Client: The target is a nucleotidyltransferase domain-containing protein from Beutenbergiaceae.

Its sequence: MEGDLLRIGRHRATLAEVEETFVYRAPFVHERKVLWEAFSVYRSLIGRYLPSVRYWINGGFATHKAWAPPDDIDVCVIAPPADYEAAGPVLFDLFTDTGPPRVQPMSGLVDAFPMPGGLKEDGAYWYDLWSQVRGADGNRDYSRSKGFLEVMPDEHQ

The starting nanobody, numbered sequentially: QVKLEESGGGLVQAGRSLRLSCAASEHFTSSDYVGWFRQAPGKERESVAVIRFFGSSISYADSVKGRFTISRDNAKKTLYLQMNSLKPEDTAVYYCAARPPRGSEFDSWGQGTQVTVSS

Computed backbone of the complex, before any changes:
């Protein structure tokens, strides 16, 4: 962490490490715990369709900002293209529709986007977008970049 | 910026079919919203069909359901609209458009191709 932001790059962390750093050691523990629990349920639902799923995590949840709690947890859902095709259209009920109107899974607590693994255009889009910093005026701050999280398998139970 | 170019418009008799193509300068992401809109004279531009994510998410305007089919060929960077059972009411300028996954508005538009359906 540099200040309240991750340094630029894709930071690999286990679920346990993400929970410790961004729920229990972050401001607004109670609000963050609700988001983390919603994400836990979300992962169970996704797992019914995507057996080899991985996640990138971003947004206010992936910061230590202290002036407001995060509203949701932002995730990219990473799986092989073949798994996405096999899952079919029902899976898209578990992803954000930017609308109008905007609809997010888990009663708005999870902001989720599909990202098939191995597709250069998809990966480049999210890496670039999630490295951006926005200033207080809501505009992109081109003088700074930030990181985000890549969830890695736990080696322990 | 993705550049989009439509083709395949023209004059066609009611009841016949027409296929529109849209060539893109760059590959779309799998999650981009990509679709067809149309604007008839004196009317607001309306969504016709939007496809996302390998075809797993497709929406159609009620007025074209069962008659129009959207498809995309990612290798060719091309979007298609197959228009069957055309009606005079389908007469409009047809536009290809794209919206990135986090975007709230379609921000890339083609120049449009005229489709005229005669009775």
């Amino acid at each position: 962490m540099e200040g309240d932001l991750l340094r630029i790059g894709r930071h690999r962390a286990t679920l346990a490490e993400v929970e410790e750093t961004f729920v229990y050691r972050a401001p607004f523990v109670h609000e963050r715990k609700v988001l983390w629990e919603a994400f836990s349920v979300y992962r169970s639902l996704i797992g019914r369709y995507l057996p080899s799923v991985r996640y990138w995590i971003n947004g206010g949840f992936a910061t230590h900002k202290a002036w407001a709690p995060p509203d949701d947890i932002d995730v990219c859902v990473i799986a092989p293209p073949a798994d996405y095709e096999a899952a079919g259209p029902v899976l898209f009920d578990l992803f954000t529709d930017t609308g109008p109107p905007r609809v997010q899974p888990m009663s708005g607590l999870v902001d989720a986007f599909p990202m098939p693994g191995g597709l250069k255009e998809d990966g480049a889009y999210w890496y670039d977008l999630w490295s951006q910093v926005r200033g207080a005026d809501g505009n992109r701050d081109y003088s700074r970049s930030k990181g985000f999280l890549e969830v890695m398998p736990d080696e322990h139970q | 910026q993705v550049k989009l170019e439509e083709s395949g418009g023209g004059l066609v008799q009611a009841g016949r079919s027409l296929r529109l193509s849209c060539a893109a300068s760059e590959h779309f992401t799998s999650s981009d919203y990509v679709g067809w809109f149309r604007q008839a004279p004196g009317k607001e531009r309306e969504s016709v069909a939007v496809i996302r994510f390998f075809g797993s998410s497709i929406s159609y305007a009620d007025s074209v359901k069962g008659r129009f089919t959207i498809s995309r060929d990612n290798a060719k960077k091309t979007l298609y609209l197959q228009m069957n059972s055309l009606k005079p009411e389908d007469t409009a300028v047809y536009y290809c458009a794209a919206r990135p996954p986090r975007g709230s508005e379609f921000d890339s538009w083609g120049q449009g191709t005229q489709v005229t359906v005669s009775s």

Consultant: All structures and effects on binding here are computed predictions, not measurements.

Client: How does the nanobody fare with S56I/R99L?

Consultant: It scores below the starting design. Originally, S56 in CDR2 rests against target F92, and R99 in CDR3 hydrogen-bonds to target T98 and the G99 backbone. Leucine cannot make those side-chain bonds, but with no reliable pose for the mutant, neither replacement can be singled out.

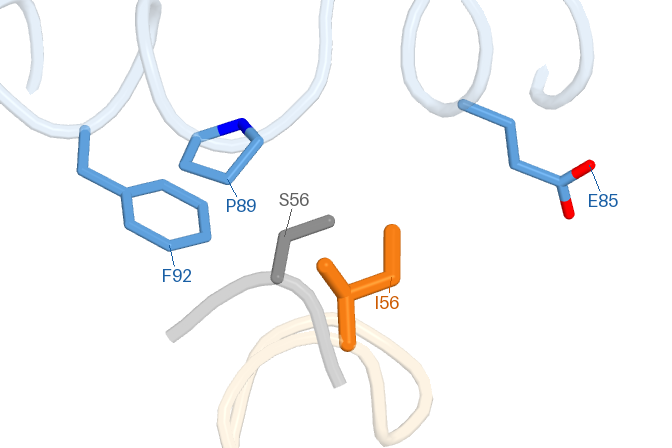
S56I near target E85, P89 and F92, with the old side chain gray, the new one orange and target residues blue. Dashes in these pictures mark polar contacts in a single prediction; the text goes by what most predictions agree on, which may be fewer bonds.

Client: What about P101L in CDR3?

Consultant: It scores about level with the starting design, which remains the running best. Proline lies against target Y125 and W126, while leucine meets F113 and W126 in a shifted pose. Binder H27 gains a hydrogen bond and S30 loses its bonds, so the changes may cancel.

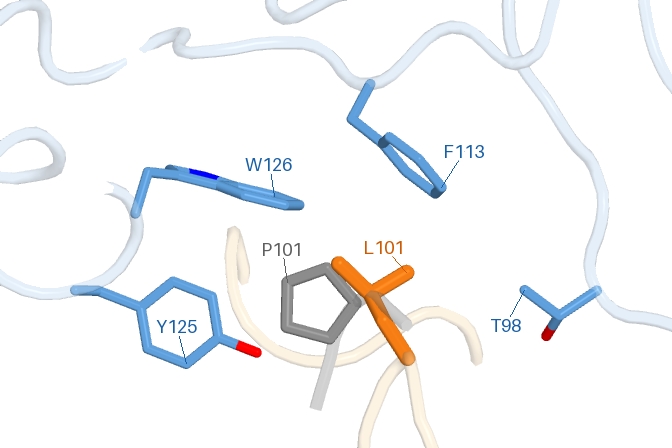
P101L with target F113, Y125 and W126.

Client: And Y33F in CDR1?

Consultant: This mutant scores below the running best. Tyrosine hydrogen-bonds to target D97 and T98, and with phenylalanine the pose becomes uncertain. Only a hydroxyl is removed, which suggests that it helps anchor the binder to this polar loop.

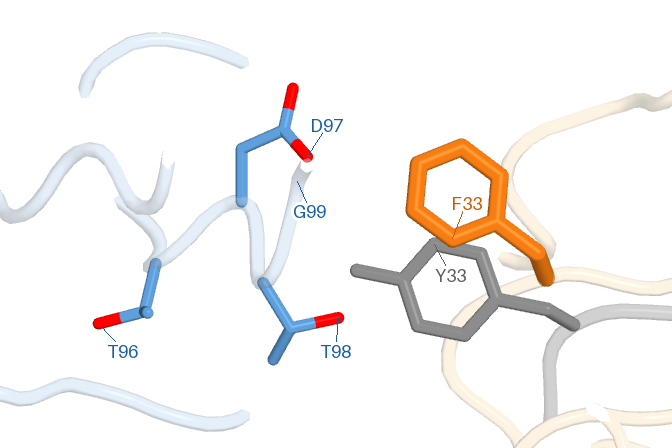
Y33F beside target T96, D97, T98 and G99.

Client: What does F54I/R102A do?

Consultant: It scores above the starting design and becomes the running best. The pose shifts, and CDR2 position 54 trades target P116 and L119 for a hydrophobic patch of Y84, L91, F92, F95 and P114. In CDR3, A102 keeps the contacts with target F113 and W126 and the backbone bond to Y125. It gives up salt bridges to target D74 and D111, but also escapes the like charge of the target's own R102. Better packing or less repulsion could be responsible.

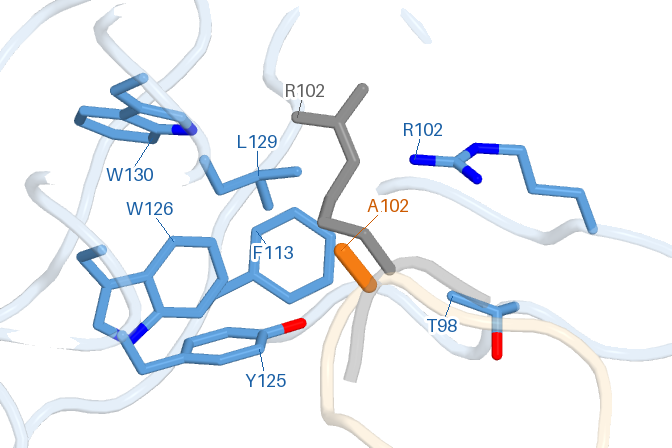
Binder R102A with target F113, Y125, W126 and R102.

Client: Building on that, T29D/D32Y?

Consultant: The pair scores below the running best, with no dependable pose. In CDR1, T29 touches target P116, and D32 sits near the like-charged target D97. Tyrosine would remove that repulsion, but D29 would bring a negative charge near target E121 and D122, one possible cause.

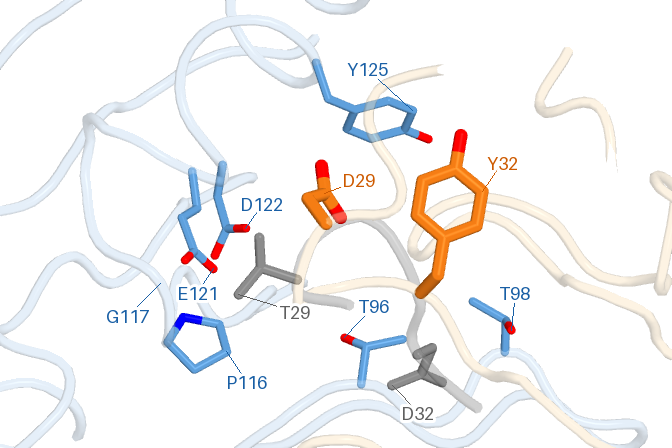
T29D/D32Y with target T98, P116, E121 and D122.

Client: R99T by itself?

Consultant: The score is essentially unchanged, so the running best stays. Threonine loses arginine's hydrogen bonds to target T98 and G99, but binder D32 and S104 pick up contacts with T98, which may compensate.

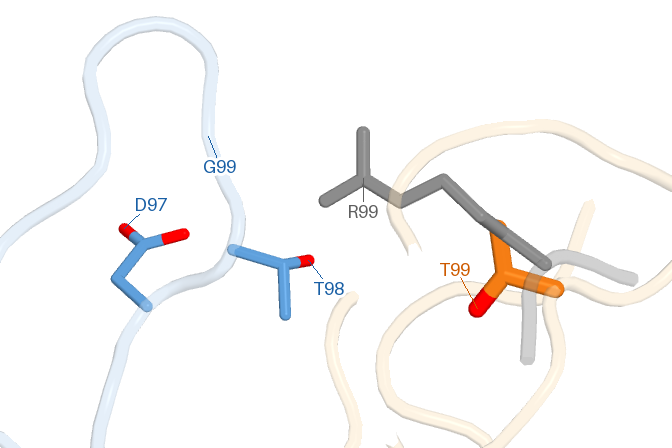
R99T beside target D97, T98 and G99.

Client: How about R52Y in CDR2?

Consultant: That scores below the running best. Arginine hydrogen-bonds to the backbone of target T96 and lies against D97, whereas tyrosine only meets F92. Binder I54 and A102 lose some packing too. A long, positive hydrogen-bond donor seems to suit this acidic loop better than a ring.

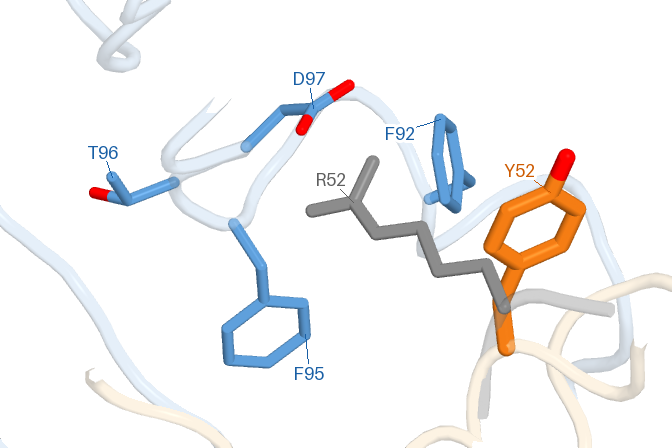
R52Y with target F92, T96 and D97.

Client: And R52W/P101L?

Consultant: It scores far below the running best and has no trustworthy pose. It removes both the arginine at target T96 and D97 and the proline against Y125 and W126. P101L was tolerated in the starting design, so suspicion leans toward R52W, without proof.

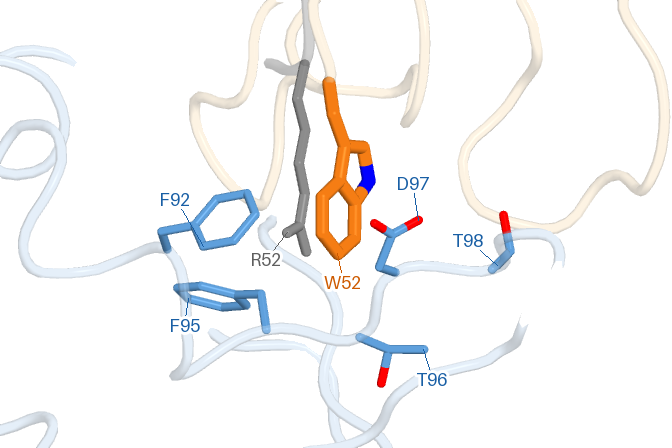
R52W near target T96 and D97, with the mutant overlaid on the earlier pose.

Client: What happens with D32N/R52M?

Consultant: Again the mutant scores far below the running best, and its placement is uncertain. Asparagine removes the negative charge near target D97, while methionine is long and flexible but cannot donate arginine's bond to T96. That loss would fit the other results at 52, though it is not isolated here.

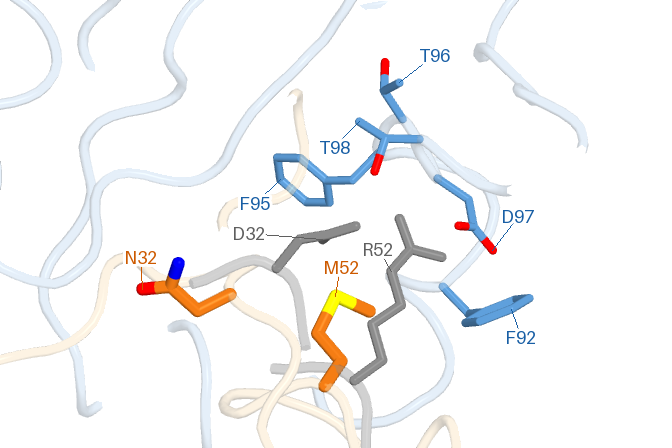
D32N/R52M near target T96, D97 and T98, with the mutant overlaid on the earlier pose.

Client: P100E, in CDR3?

Consultant: This one scores above the running best and takes its place. Glutamate lies against target Y125 just as proline does, so the contacts do not explain the gain.

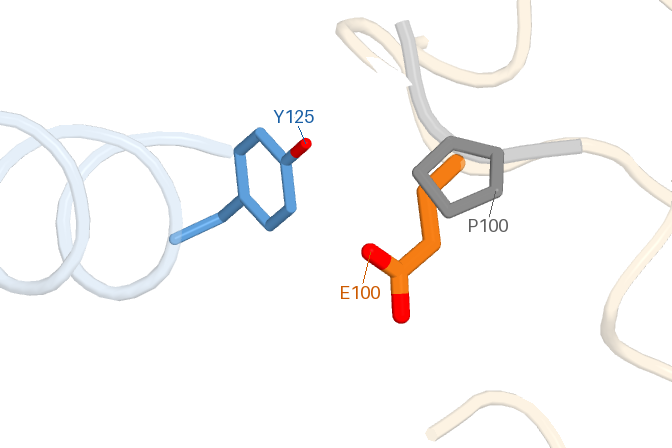
P100E against target Y125.

Client: And its neighbor, P101A?

Consultant: The mutant scores far below the running best. Alanine still touches target Y125 and W126, but binder R52 loses its salt bridge to target D97, and binder F53 leaves target Y84. Since leucine was tolerated earlier, alanine may be too small to seat the loop against these rings.

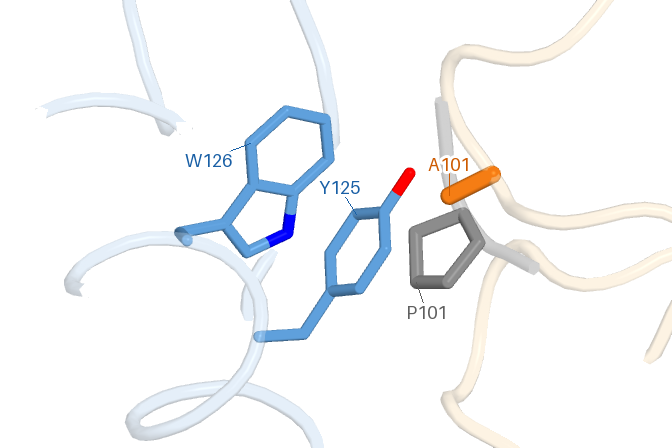
P101A with target Y125 and W126.

Client: What about H27R/P101W?

Consultant: Together they score far below the running best. In CDR1, R27 swaps histidine's backbone-directed bond to target E121 for a salt bridge. W101 leaves target Y125, keeps W126 and reaches T98, F113 and P114. The pose shifts, costing binder S30, F53 and I54 contacts, so the bulky ring may be displacing the other loops.

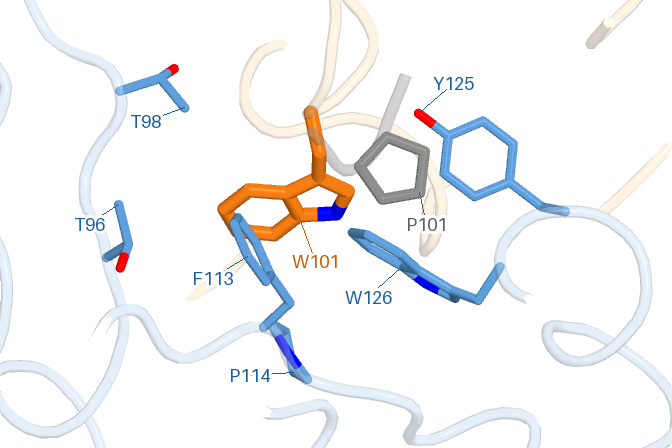
P101W among target T98, F113, P114, Y125 and W126.

Client: And R52Y/P101F?

Consultant: It scores far below the running best, without a credible pose. R52Y, already unfavorable alone, removes the arginine that bonds to target T96 and D97. Phenylalanine may also crowd proline's place at target Y125 and W126, but its share is unknown.

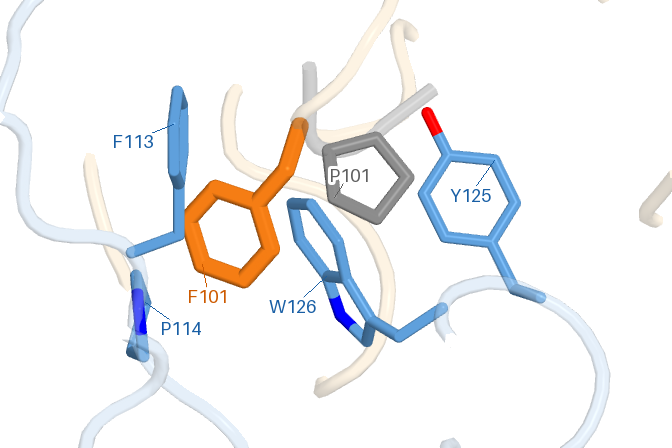
P101F near target F113, Y125 and W126, with the mutant overlaid on the earlier pose.

Client: How does S30G/S56A/E100N do?

Consultant: The triple mutant scores far below the running best and cannot be placed reliably. Beforehand, S30 in CDR1 hydrogen-bonds to target D122, E100 rests on target Y125, and S56 has no stable contact. Glycine removes a hydroxyl and may loosen the loop, but any of the three could contribute.

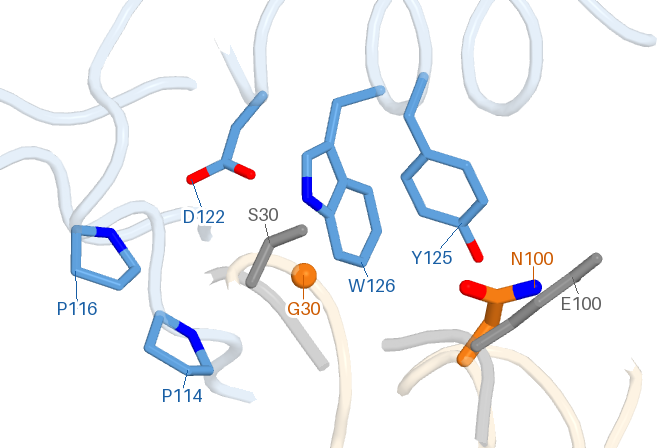
S30G/E100N with target P116, D122 and Y125.

Client: T29L/G55I?

Consultant: It scores above the running best and is carried forward. Both original residues only graze the target. In a shifted pose, L29 packs against target E121, D122 and Y125, and I55 in CDR2 against Y84, F95 and P114. Binder S31 gains hydrogen bonds to target P114 and D122, though binder Y33 and R52 lose contacts with D97. Burying more nonpolar surface plausibly helps, with the credit unassigned between the two.

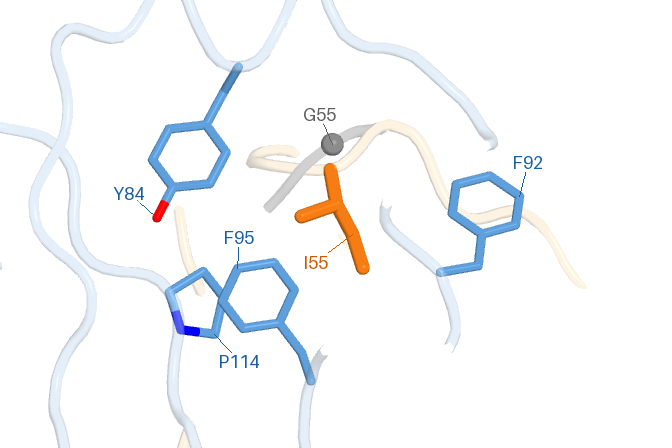
G55I with target Y84, F92, F95 and P114, with the old binder overlaid on the new pose.

Client: From there, S31N/I55Q?

Consultant: This pair scores below the running best. N31 loses serine's bonds to target P114 and D122, and polar Q55 touches only F92, leaving isoleucine's hydrophobic patch. The pose moves, and binder L29 slips from target E121, D122 and Y125 to P116. Either replacement could be the cause.

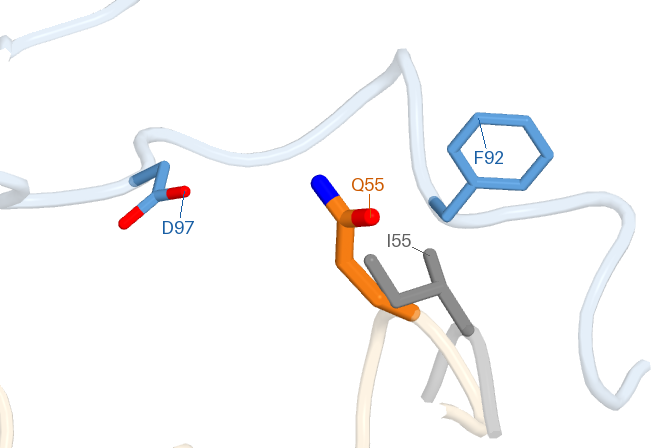
I55Q near target F92 and D97, with the old binder overlaid on the new pose.

Client: What about S30M/R99K/G103D?

Consultant: The mutant scores above the running best and replaces it. M30 keeps the backbone bond to target D122 and extends its packing from P116 to P81 and L119. K99 retains the bonds to target T98 and G99 but not arginine's salt bridge to D97, and D103 in CDR3 keeps glycine's backbone bond to T98. Methionine's nonpolar reach is a plausible source of the gain, though it is not tested alone.

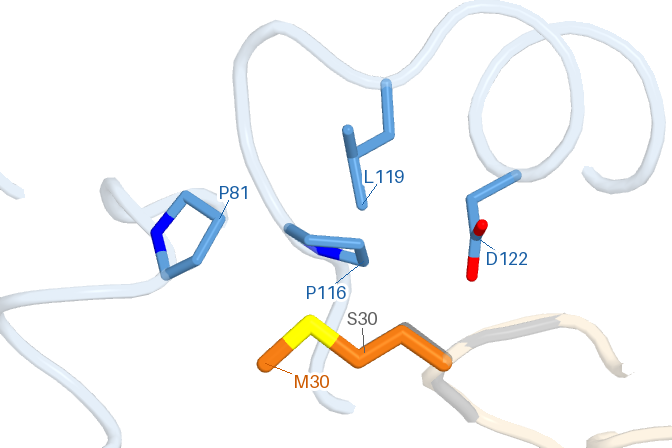
S30M with target P81, P116, L119 and D122.

Client: And Y33N/I54L?

Consultant: It scores far below the running best. The shorter N33 loses tyrosine's bond to the target T98 backbone. L54 keeps target Y84 and P116 but loses P114 and M115, and binder L29 and M30 also shed contacts. Both reach and side-chain shape may matter.

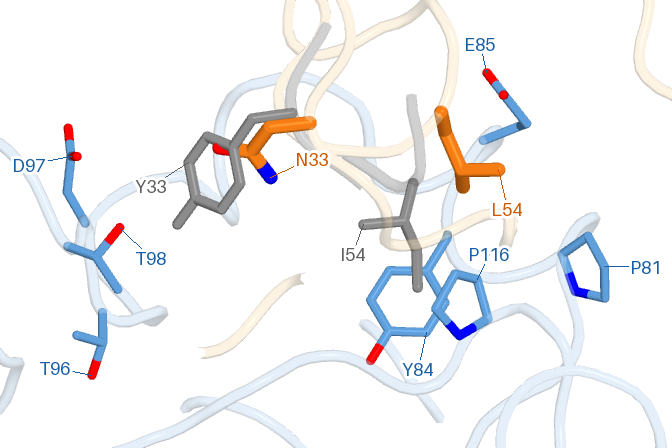
Y33N/I54L with target Y84, D97, T98 and P116.

Client: Which design is best overall?

Consultant: The one carrying T29L/S30M/F54I/G55I/R99K/P100E/R102A/G103D. It scores far above the starting design, with a confidently predicted interface.

Its sequence: QVKLEESGGGLVQAGRSLRLSCAASEHFLMSDYVGWFRQAPGKERESVAVIRFIISSISYADSVKGRFTISRDNAKKTLYLQMNSLKPEDTAVYYCAAKEPADSEFDSWGQGTQVTVSS

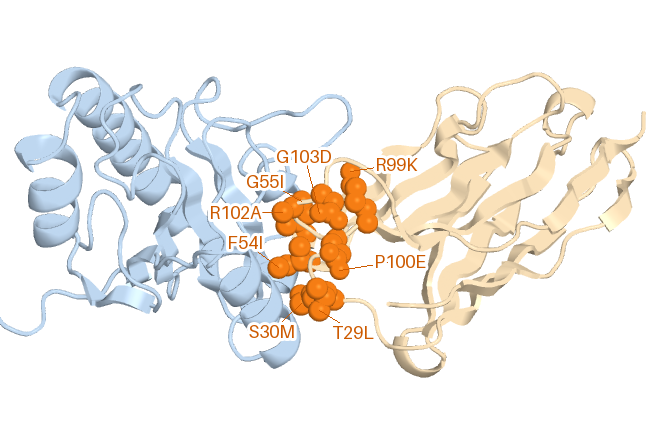
The final complex, with the target pale blue, the binder pale orange and side chains that differ from the start as orange spheres.

Client: So what does this target want from a binder?

Consultant: The predictions favor aliphatic side chains on its hydrophobic surface: isoleucines at binder 54 and 55 against target Y84, F92, F95 and P114, methionine at 30 against P81, P116 and L119, and leucine at 29 beside Y125. These arrive in combinations, so their individual worth is uncertain.

They also favor hydrogen-bonding partners for the target's T96 to G99 loop, especially binder Y33 and R52, with 99 more forgiving. Binder S31 bonds to target P114 and D122. At target Y125 and W126, the preferred binder residues are E100, P101 and a small A102.

The predictions argue against removing the hydroxyl at 33, replacing arginine at 52, or shrinking 101 to alanine. With less certainty, they disfavor large rings at 101, an acid at 29 and a polar side chain at 55.